# Shaping a nanobody against a Burkholderiaceae protein

The target is a gamma-butyrobetaine hydroxylase-like N-terminal domain-containing protein from Burkholderiaceae.

Target sequence: MTPPTDITLDPSGRAMTLRWPDRETQRIDYARLRRDCPCAECRRIRRDGGSVPVQPDIALEHVEAAGYGIRLVFGDGHARGIYPWSYLAELAQA

Starting nanobody, numbered sequentially along the chain: DVQLVESGGGLVQPGGSLRLSCVASGFSIDDYNMGWVRQAPGKGLEWVSDILETGLKLYADSVKGRFAISRDNAKNTLYLQMNRLKPEDTAVYYCARHSLGVHHKGLGPDGIAGQGTQVTVSS

Computed backbone of the complex, before any changes:
């Protein structure tokens, strides 16, 4: 999966925008990213029929390179999720 | 040793353009997350843009579409192309090397910055 050309962070709108070389620009709310965190714990919560608890004003503190994607560090201290580029691209389709 | 030397600042009218340069020595810029932070008079540091060692570019929303970060690894130089400048872009701009991870709230505790270059946008 080709990485995005760039990412824009909008703390007041609480969203990130990914611009891809070969697909439409996508905007994903921080709350959506936090709710859909792909770490083992968050996947287990969703598999068990629960909802990942997300503050409506959740902040994104850091973005770190992580192989085939990015690791996101949120303002609630949650930093366990690595988001592959393909996963991020699929989030935009929903 | 490690040095970052910024240049390219100046006085420009609103709507104008400037290109900032940052020459690095003592390390290779493609091995680190590199970026730009700025400080308006009497304010704290504000994050502007990063280019990660992977080449991924990150922008603050306030500069998206107007600023473009790039690097020339052969010259060990980081650039910031600033277009459609506004009075609120007035600040000292610092080139930064991040130690670990990317800090989107300015310079982290282990980050290294140069001396800065003044950008003034005024009619």
């Amino acid at each position: 999966m080709t990485p995005p050309t760039d990412i824009t962070l909008d703390p007041s709108g609480r969203a990130m925008t990914l611009r891809w070389p070969d697909r439409e620009t996508q905007r994903i709310d921080y709350a959506r990213l936090r709710r859909d965190c792909p770490c083992a714990e968050c996947r287990r919560i969703r598999r068990d029929g629960g909802s990942v608890p997300v503050q409506p004003d959740i902040a994104l503190e850091h973005v770190e390179a992580a192989g085939y994607g990015i690791r996101l560090v949120f303002g609630d201290g949650h930093a366990r999720g690595i988001y592959p580029w393909s996963y991020l691209a699929e989030l935009a389709q929903a | 040793d490690v040095q970052l030397v910024e240049s390219g600042g100046g006085l420009v009218q609103p709507g104008g353009s400037l290109r900032l340069s940052c020459v690095a020595s003592g390390f290779s810029i493609d091995d680190y997350n590199m970026g730009w932070v700025r400080q308006a008079p009497g304010k704290g540091l504000e994050w502007v843009s990063d280019i990660l060692e992977t080449g991924l570019k990150l922008y603050a929303d306030s500069v998206k579409g107007r600023f473009a970060i790039s690097r020339d690894n052969a010259k060990n130089t980081l650039y910031l192309q600033m277009n459609r400048l506004k009075p609120e872009d007035t600040a000292v701009y610092y080139c930064a090397r991040h130690s670990l991870g990317v800090h989107h709230k300015g310079l982290g505790p282990d980050g290294i910055a140069g001396q800065g270059t003044q950008v003034t946008v005024s009619s």

The site lies mainly on two target strands, T5 to D10 and E61 to A65, with W85 contributed by a helix. It mixes hydrophobic side chains with acidic ones.

Binder K57, Y59 and D61 pair with the first strand through backbone hydrogen bonds. Binder L52, T54 and part of CDR3, the third binding loop, meet the second. All structures and outcomes here come from computation, with no experimental measurement.

## 1. Positions 101 and 103

In CDR3, G101 grazes target E64 and H103 rests against target H62. Is G101→P with H103→P likely to strengthen binding?

No, it is predicted to weaken it greatly. No reliable complex emerges, so there are no new contacts to explain why. The starting design remains the running best.

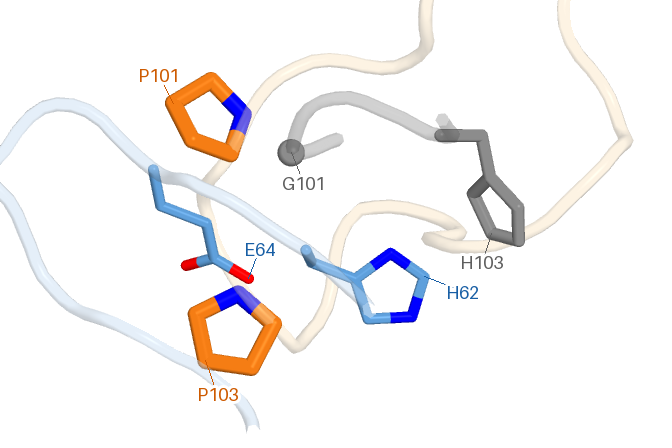
G101→P and H103→P with target H62 and E64, showing old side chains in gray, new ones in orange and target residues in blue. In every panel, a dashed line is a polar contact in that particular model; the text goes by what most predictions agree on, which may be fewer bonds.

## 2. Positions 101, 104 and 108

Binder G101 and H104 only brush target E64 and E61, respectively, and G108 has no lasting contact. What would you expect from G101→P, H104→L and G108→E?

Much weaker binding is predicted. The variant cannot be placed confidently on the target, and any of the swaps could be responsible.

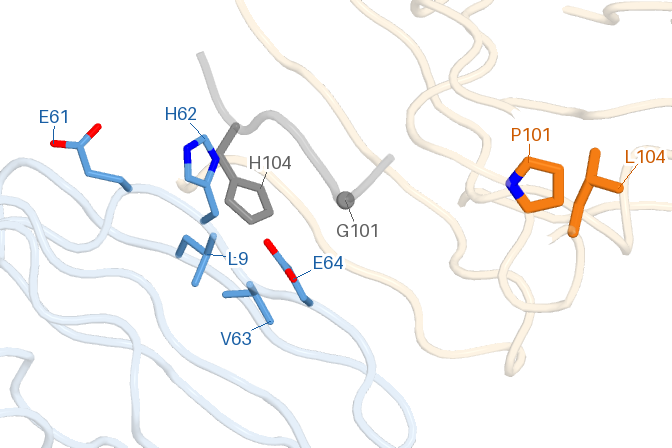
H104→L and G101→P with target L9 and E61 to E64.

## 3. Positions 101 and 104

Again, binder G101 and H104 scarcely reach target E64 and E61. Would one anticipate the G101→P, H104→L variant binding less well than the running best?

No, better binding is predicted, and this becomes the running best. P101 packs against target E64. L104 settles against target L9, L60 and E61, forming a backbone hydrogen bond with E61, while binder V102 gains one with target V63.

Leucine plausibly anchors the loop between the two strands while proline stiffens it, though their contributions are not separated. Variant 2 differs only by G108→E, so that swap is harmful in this setting.

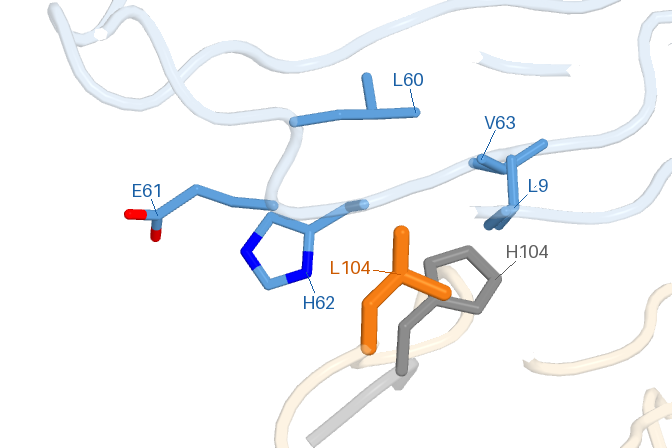
H104→L with target L9 and L60 to V63.

## 4. Positions 29 and 108

Neither I29 nor G108 of the binder touches the target steadily. With I29→V and G108→E, does the binder become less sticky?

Yes, it is predicted to be far less sticky, with no dependable bound arrangement. Suspicion again falls on glutamate, which this version of the loop may not accommodate in place of flexible glycine.

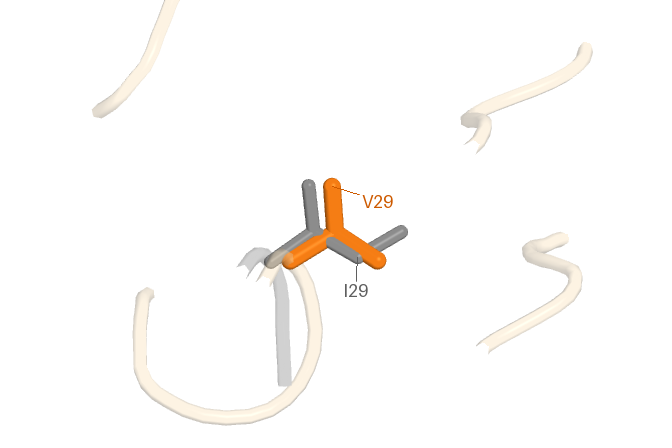
I29→V, with no target residue close enough to draw.

## 5. Positions 29 and 30

Binder I29 and D30, in the first binding loop, make no regular target contact. Is I29→V with D30→S likely to strengthen binding?

No, the predicted effect is about neutral, and neither swap is kept. The new residues also stay off the interface, which likely explains the result and points further toward G108→E as the trouble in variant 4.

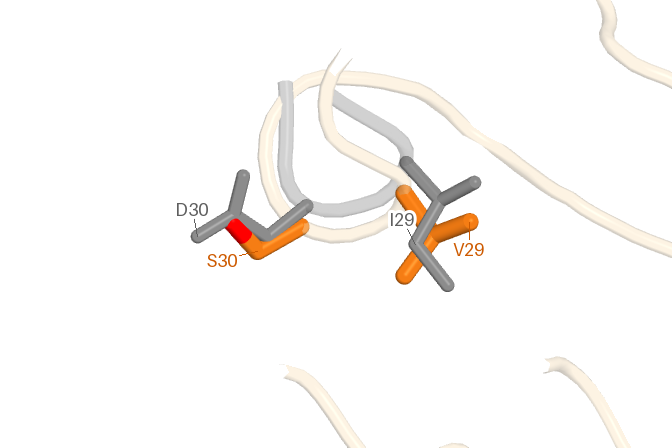
I29→V and D30→S, with no target residue within drawing range.

## 6. Positions 59, 101 and 105

Binder Y59 lies against target D6 and pairs its backbone with I7 and L9. P101 meets target E64, and K105 skims target E61. What would you expect from Y59→L, P101→N and K105→D?

The computed result is much weaker binding, leaving variant 3 the running best. L59 retains the tyrosine's contacts, N101 shifts to target H62, and D105 has no steady partner. Binder V102 and L104 lose their backbone bonds to target V63 and E61. The loop may loosen without proline, or aspartate may be repelled by the acidic strand.

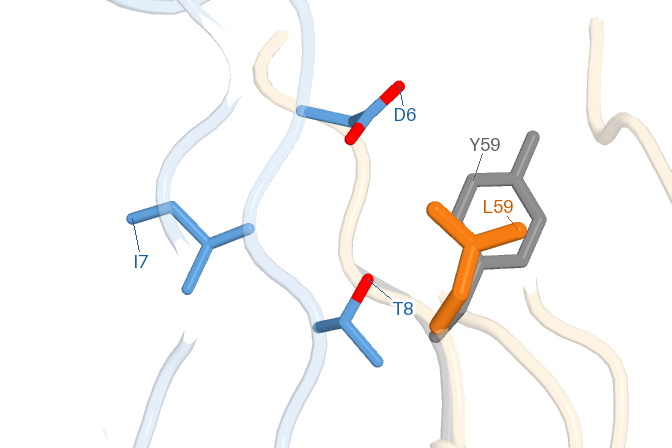
Y59→L with target D6, I7 and T8.

## 7. Positions 56 and 104

Binder L56 packs against target I7 and W85, and L104 against target L9, L60 and E61. Would one anticipate a drop in predicted binding with L56→M and L104→I?

Yes, far weaker binding is predicted, and no convincing complex forms. Both swaps stay hydrophobic, so shape probably matters at one or both positions: methionine is longer than leucine, and isoleucine branches closer to the backbone.

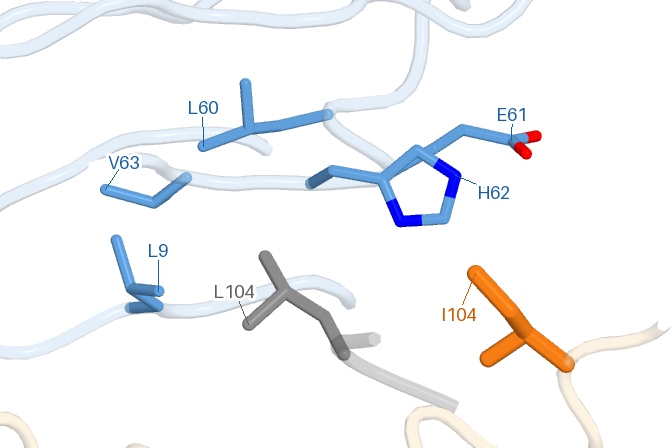
L104→I with target L9 and L60 to V63.

## 8. Positions 58 and 101

Binder L58 bridges the target strands at I7 and V63, while P101 leans on target E64. Do L58→V and P101→S make the binder less sticky?

Yes, much less sticky in the prediction. V58 touches target I7 and L9 but no longer V63, which binder V102 now packs against. S101 meets target H62 and E64. Contacts remain plentiful, so the cost may lie in a shorter bridge or a floppier loop.

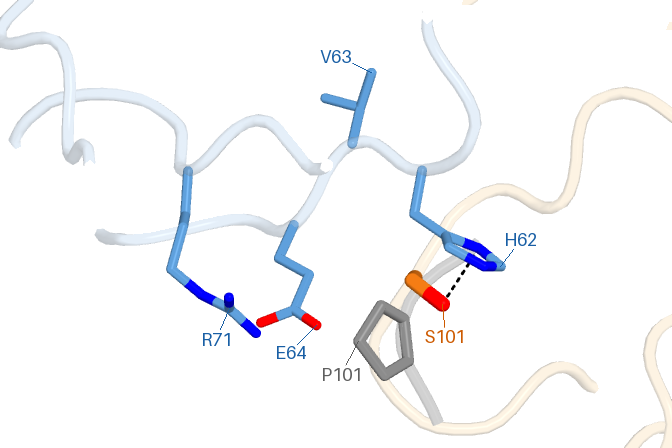
P101→S with target H62, V63, E64 and R71.

## 9. Positions 102, 103 and 104

Binder V102 hydrogen-bonds through its backbone to target H62 and V63, H103 bonds to and rests on H62, and L104 sits against target L9, L60 and E61. Are V102→S, H103→N and L104→E likely to strengthen binding?

No, they are predicted to weaken it severely, leaving no trustworthy placement. One plausible cause is putting a negative charge among the target's leucines and beside its acidic E61.

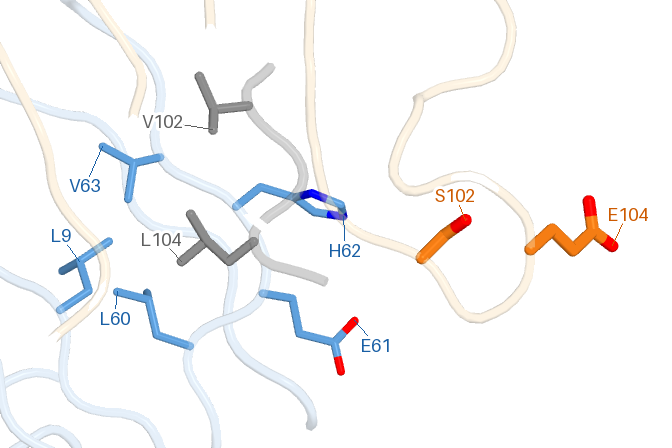
L104→E and V102→S with target L9 and L60 to V63.

## 10. Positions 53, 103 and 104

Binder E53 has no steady partner, H103 hydrogen-bonds to target H62, and L104 nestles against target L9, L60 and E61. What would you expect from E53→P, H103→P and L104→F?

Weaker binding is predicted, though the drop is smaller than in the earlier setbacks. P103 only grazes target E61. F104 contacts target L9, E61, H62 and V63, but the loop's backbone bonds to E61 and V63 disappear. The bulky ring may push the loop out of alignment, although the prolines could contribute.

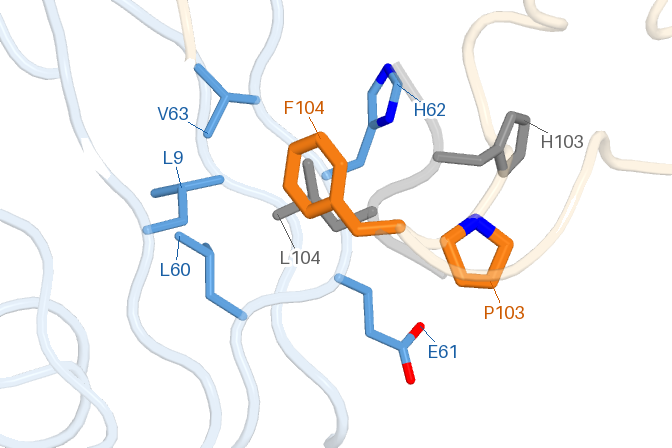
L104→F and H103→P with target L9 and L60 to V63.

## 11. Positions 52 and 54

Binder L52 and T54 both rest on target A65. Would one anticipate the L52→V, T54→F variant binding less well than the running best?

Yes, the modelled binding is much weaker, with no well-defined complex. Fitting around a small alanine may leave little tolerance for a shorter side chain at 52 or a large ring at 54.

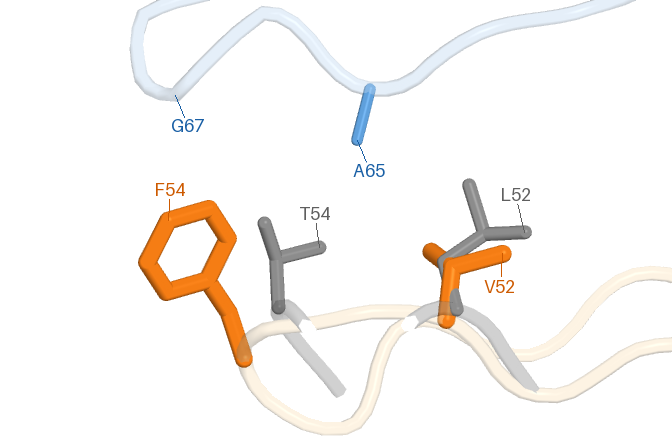
T54→F and L52→V with target A65 and G67.

## 12. Positions 59 and 105

Binder Y59 covers target D6 and bonds to the backbone of I7 and L9, while K105 lightly touches target E61. With Y59→L and K105→N, does the binder lose stickiness?

Yes, the computed loss is large. L59 keeps the same partners and N105 gives up only a marginal contact, so the contacts explain little. The broad aromatic ring, or the positive charge near an acidic surface, may matter.

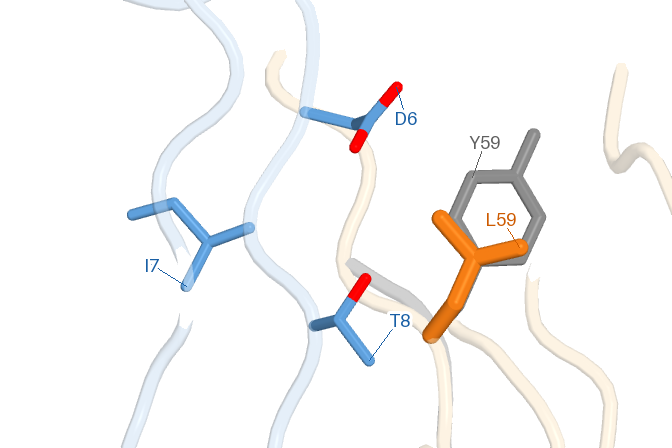
Y59→L with target residues D6 to T8.

## 13. Positions 58 and 59

Binder L58 spans target I7 and V63, and Y59 runs along target D6, I7 and L9. Is L58→F with Y59→H likely to strengthen binding?

No, predicted binding falls sharply, and the binder finds no reliable position. Phenylalanine may crowd the space between the strands, or histidine may substitute poorly for the larger tyrosine.

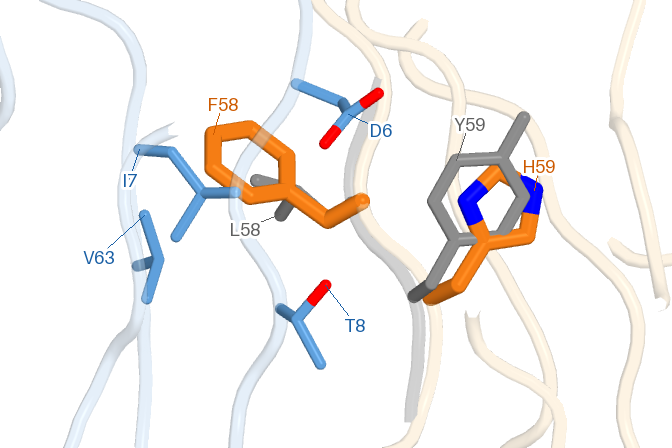
L58→F and Y59→H with target D6, I7, T8 and V63.

## 14. Positions 57, 101 and 104

Binder K57 pairs its backbone with target I7, P101 touches target E64, and L104 contacts target L9, L60 and E61. What would you expect from K57→N, P101→L and L104→Q?

Expect a steep fall in predicted binding, with no credible complex to inspect. Losing proline's rigidity or placing a polar amide at a hydrophobic spot could each contribute.

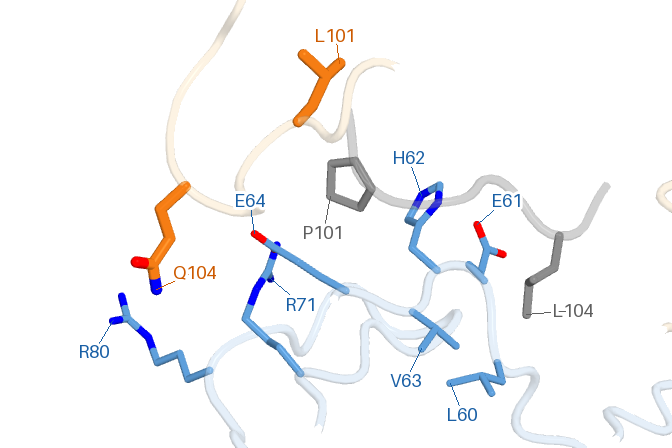
L104→Q and P101→L with target L60 to E64, R71 and R80.

## 15. Positions 100, 103 and 108

Binder L100 and G108 lack steady target contacts, while H103 packs against and hydrogen-bonds to target H62. Would one anticipate a drop in predicted binding with L100→G, H103→P and G108→E?

No, better binding is predicted, and all three swaps enter the running best. E108 now packs against and hydrogen-bonds to target H62. P103 merely brushes target E61 and H62, and binder V102 loses its bond to H62 while keeping the one to V63.

Glutamate appears to take over the histidine's job. Since G108→E was harmful earlier, glycine at 100, proline at 103 or both probably reshape the loop to accommodate it.

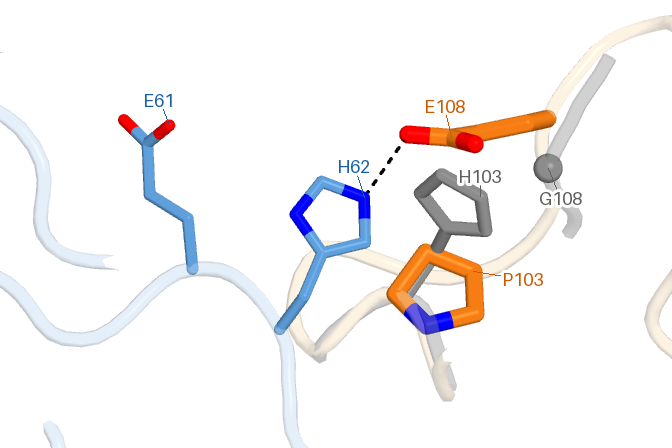
H103→P and G108→E with target E61 and H62.

## 16. Positions 52, 54 and 105

Binder L52 and T54 press on target A65, and K105 just reaches target E61. Do L52→V, T54→D and K105→A make the binder less sticky?

Yes, it is modelled as far less sticky, without a settled placement. L52→V is shared with variant 11 but never isolated. Adding an acid and removing a lysine may also suit this acidic site poorly.

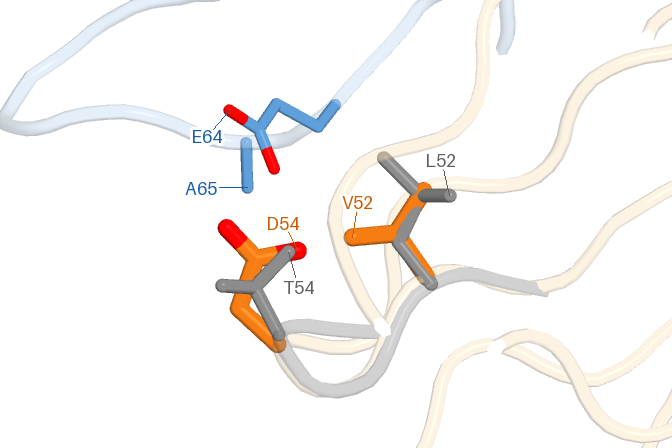
L52→V and T54→D with target E64 and A65.

## 17. Positions 102 and 108

Binder V102 pairs its backbone with target V63, and E108 hydrogen-bonds to target H62. Is V102→N with E108→D likely to strengthen binding?

No, it is expected to weaken it greatly, and no clear complex results. Asparagine favors an extended strand less than valine does, and aspartate may be too short to reach the histidine. Either could account for the loss.

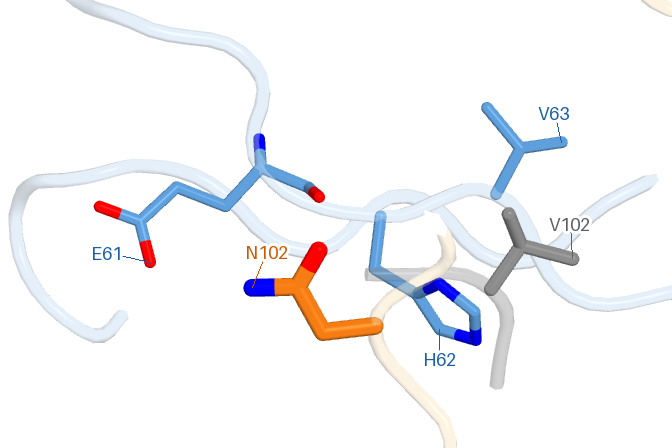
V102→N with target E61, H62 and V63.

## 18. Positions 57, 102 and 104

Binder K57, V102 and L104 make backbone bonds to target I7, V63 and E61, respectively, and L104 also packs between the strands. What would you expect from K57→I, V102→F and L104→N?

Much weaker binding is predicted. The bound arrangement is uncertain, but losing the leucine's hydrophobic packing is a reasonable suspect.

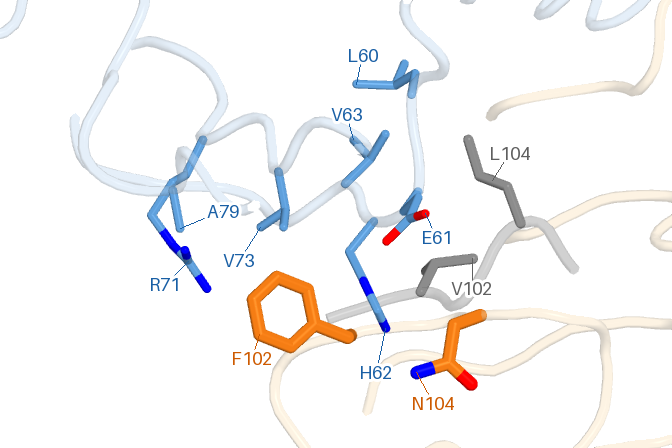
V102→F and L104→N with target L60 to V63, R71, V73 and A79.

## 19. Positions 53 and 104

Binder E53 now grazes target A65, while L104 lies against target L9, L60 and E61. Would one anticipate the E53→D, L104→T variant binding less well than the running best?

Yes, the computed binding is far weaker. D53 still grazes A65. T104 keeps the backbone pairing and the packing against target L9 and E61, and adds hydrogen bonds to the backbone of L60 and E61. However, it stops packing against L60, and binder E108 lets go of target H62. The added polar bonds apparently cannot repay those losses.

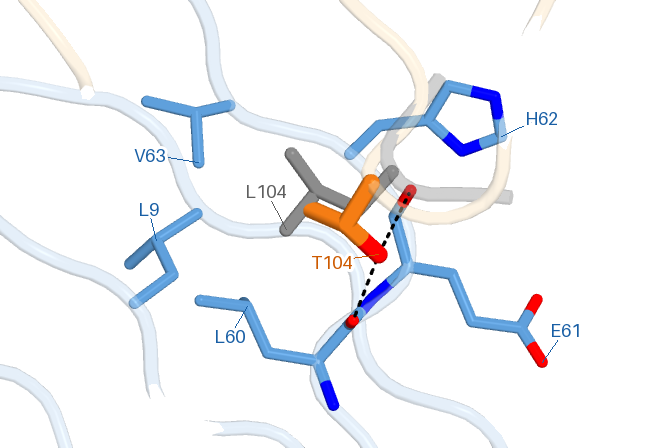
L104→T with target L9 and L60 to V63.

## The resulting design

Variant 15 is the overall best, predicted to bind far better than the start. It carries G101→P and H104→L from variant 3, plus L100→G, H103→P and G108→E.

Final sequence: DVQLVESGGGLVQPGGSLRLSCVASGFSIDDYNMGWVRQAPGKGLEWVSDILETGLKLYADSVKGRFAISRDNAKNTLYLQMNRLKPEDTAVYYCARHSGPVPLKGLEPDGIAGQGTQVTVSS

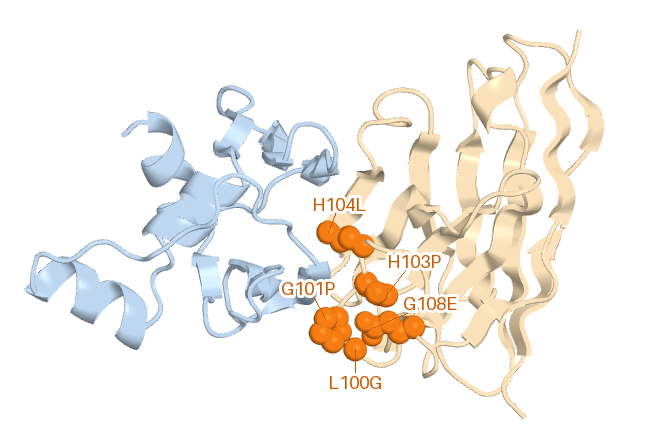
The whole final complex, with the target pale blue, the binder pale orange and side chains that differ from the start as orange spheres.

## What this target wants

The predictions favor a binder that pairs its backbone with both target strands: K57, Y59 and D61 with target I7 and L9, and V102 and L104 with target V63 and E61.

Around that pairing, they favor closely fitted, mostly hydrophobic side chains. Binder W47 meets target L9, L52 and T54 meet A65, L56 meets I7 and W85, L58 bridges I7 and V63, and aromatic Y59 covers D6. In CDR3, they favor proline at 101, valine at 102 and leucine at 104. Glutamate at 108 engages target H62, but is favored only in the company of G100 and P103.

The predictions argue against resizing the packing residues, making position 104 polar, or removing K105 near this acidic surface. Every variant that replaces L104 or P101 fares worse. Because the swaps come in groups, these preferences are best read as belonging to combinations of residues, especially within the loop.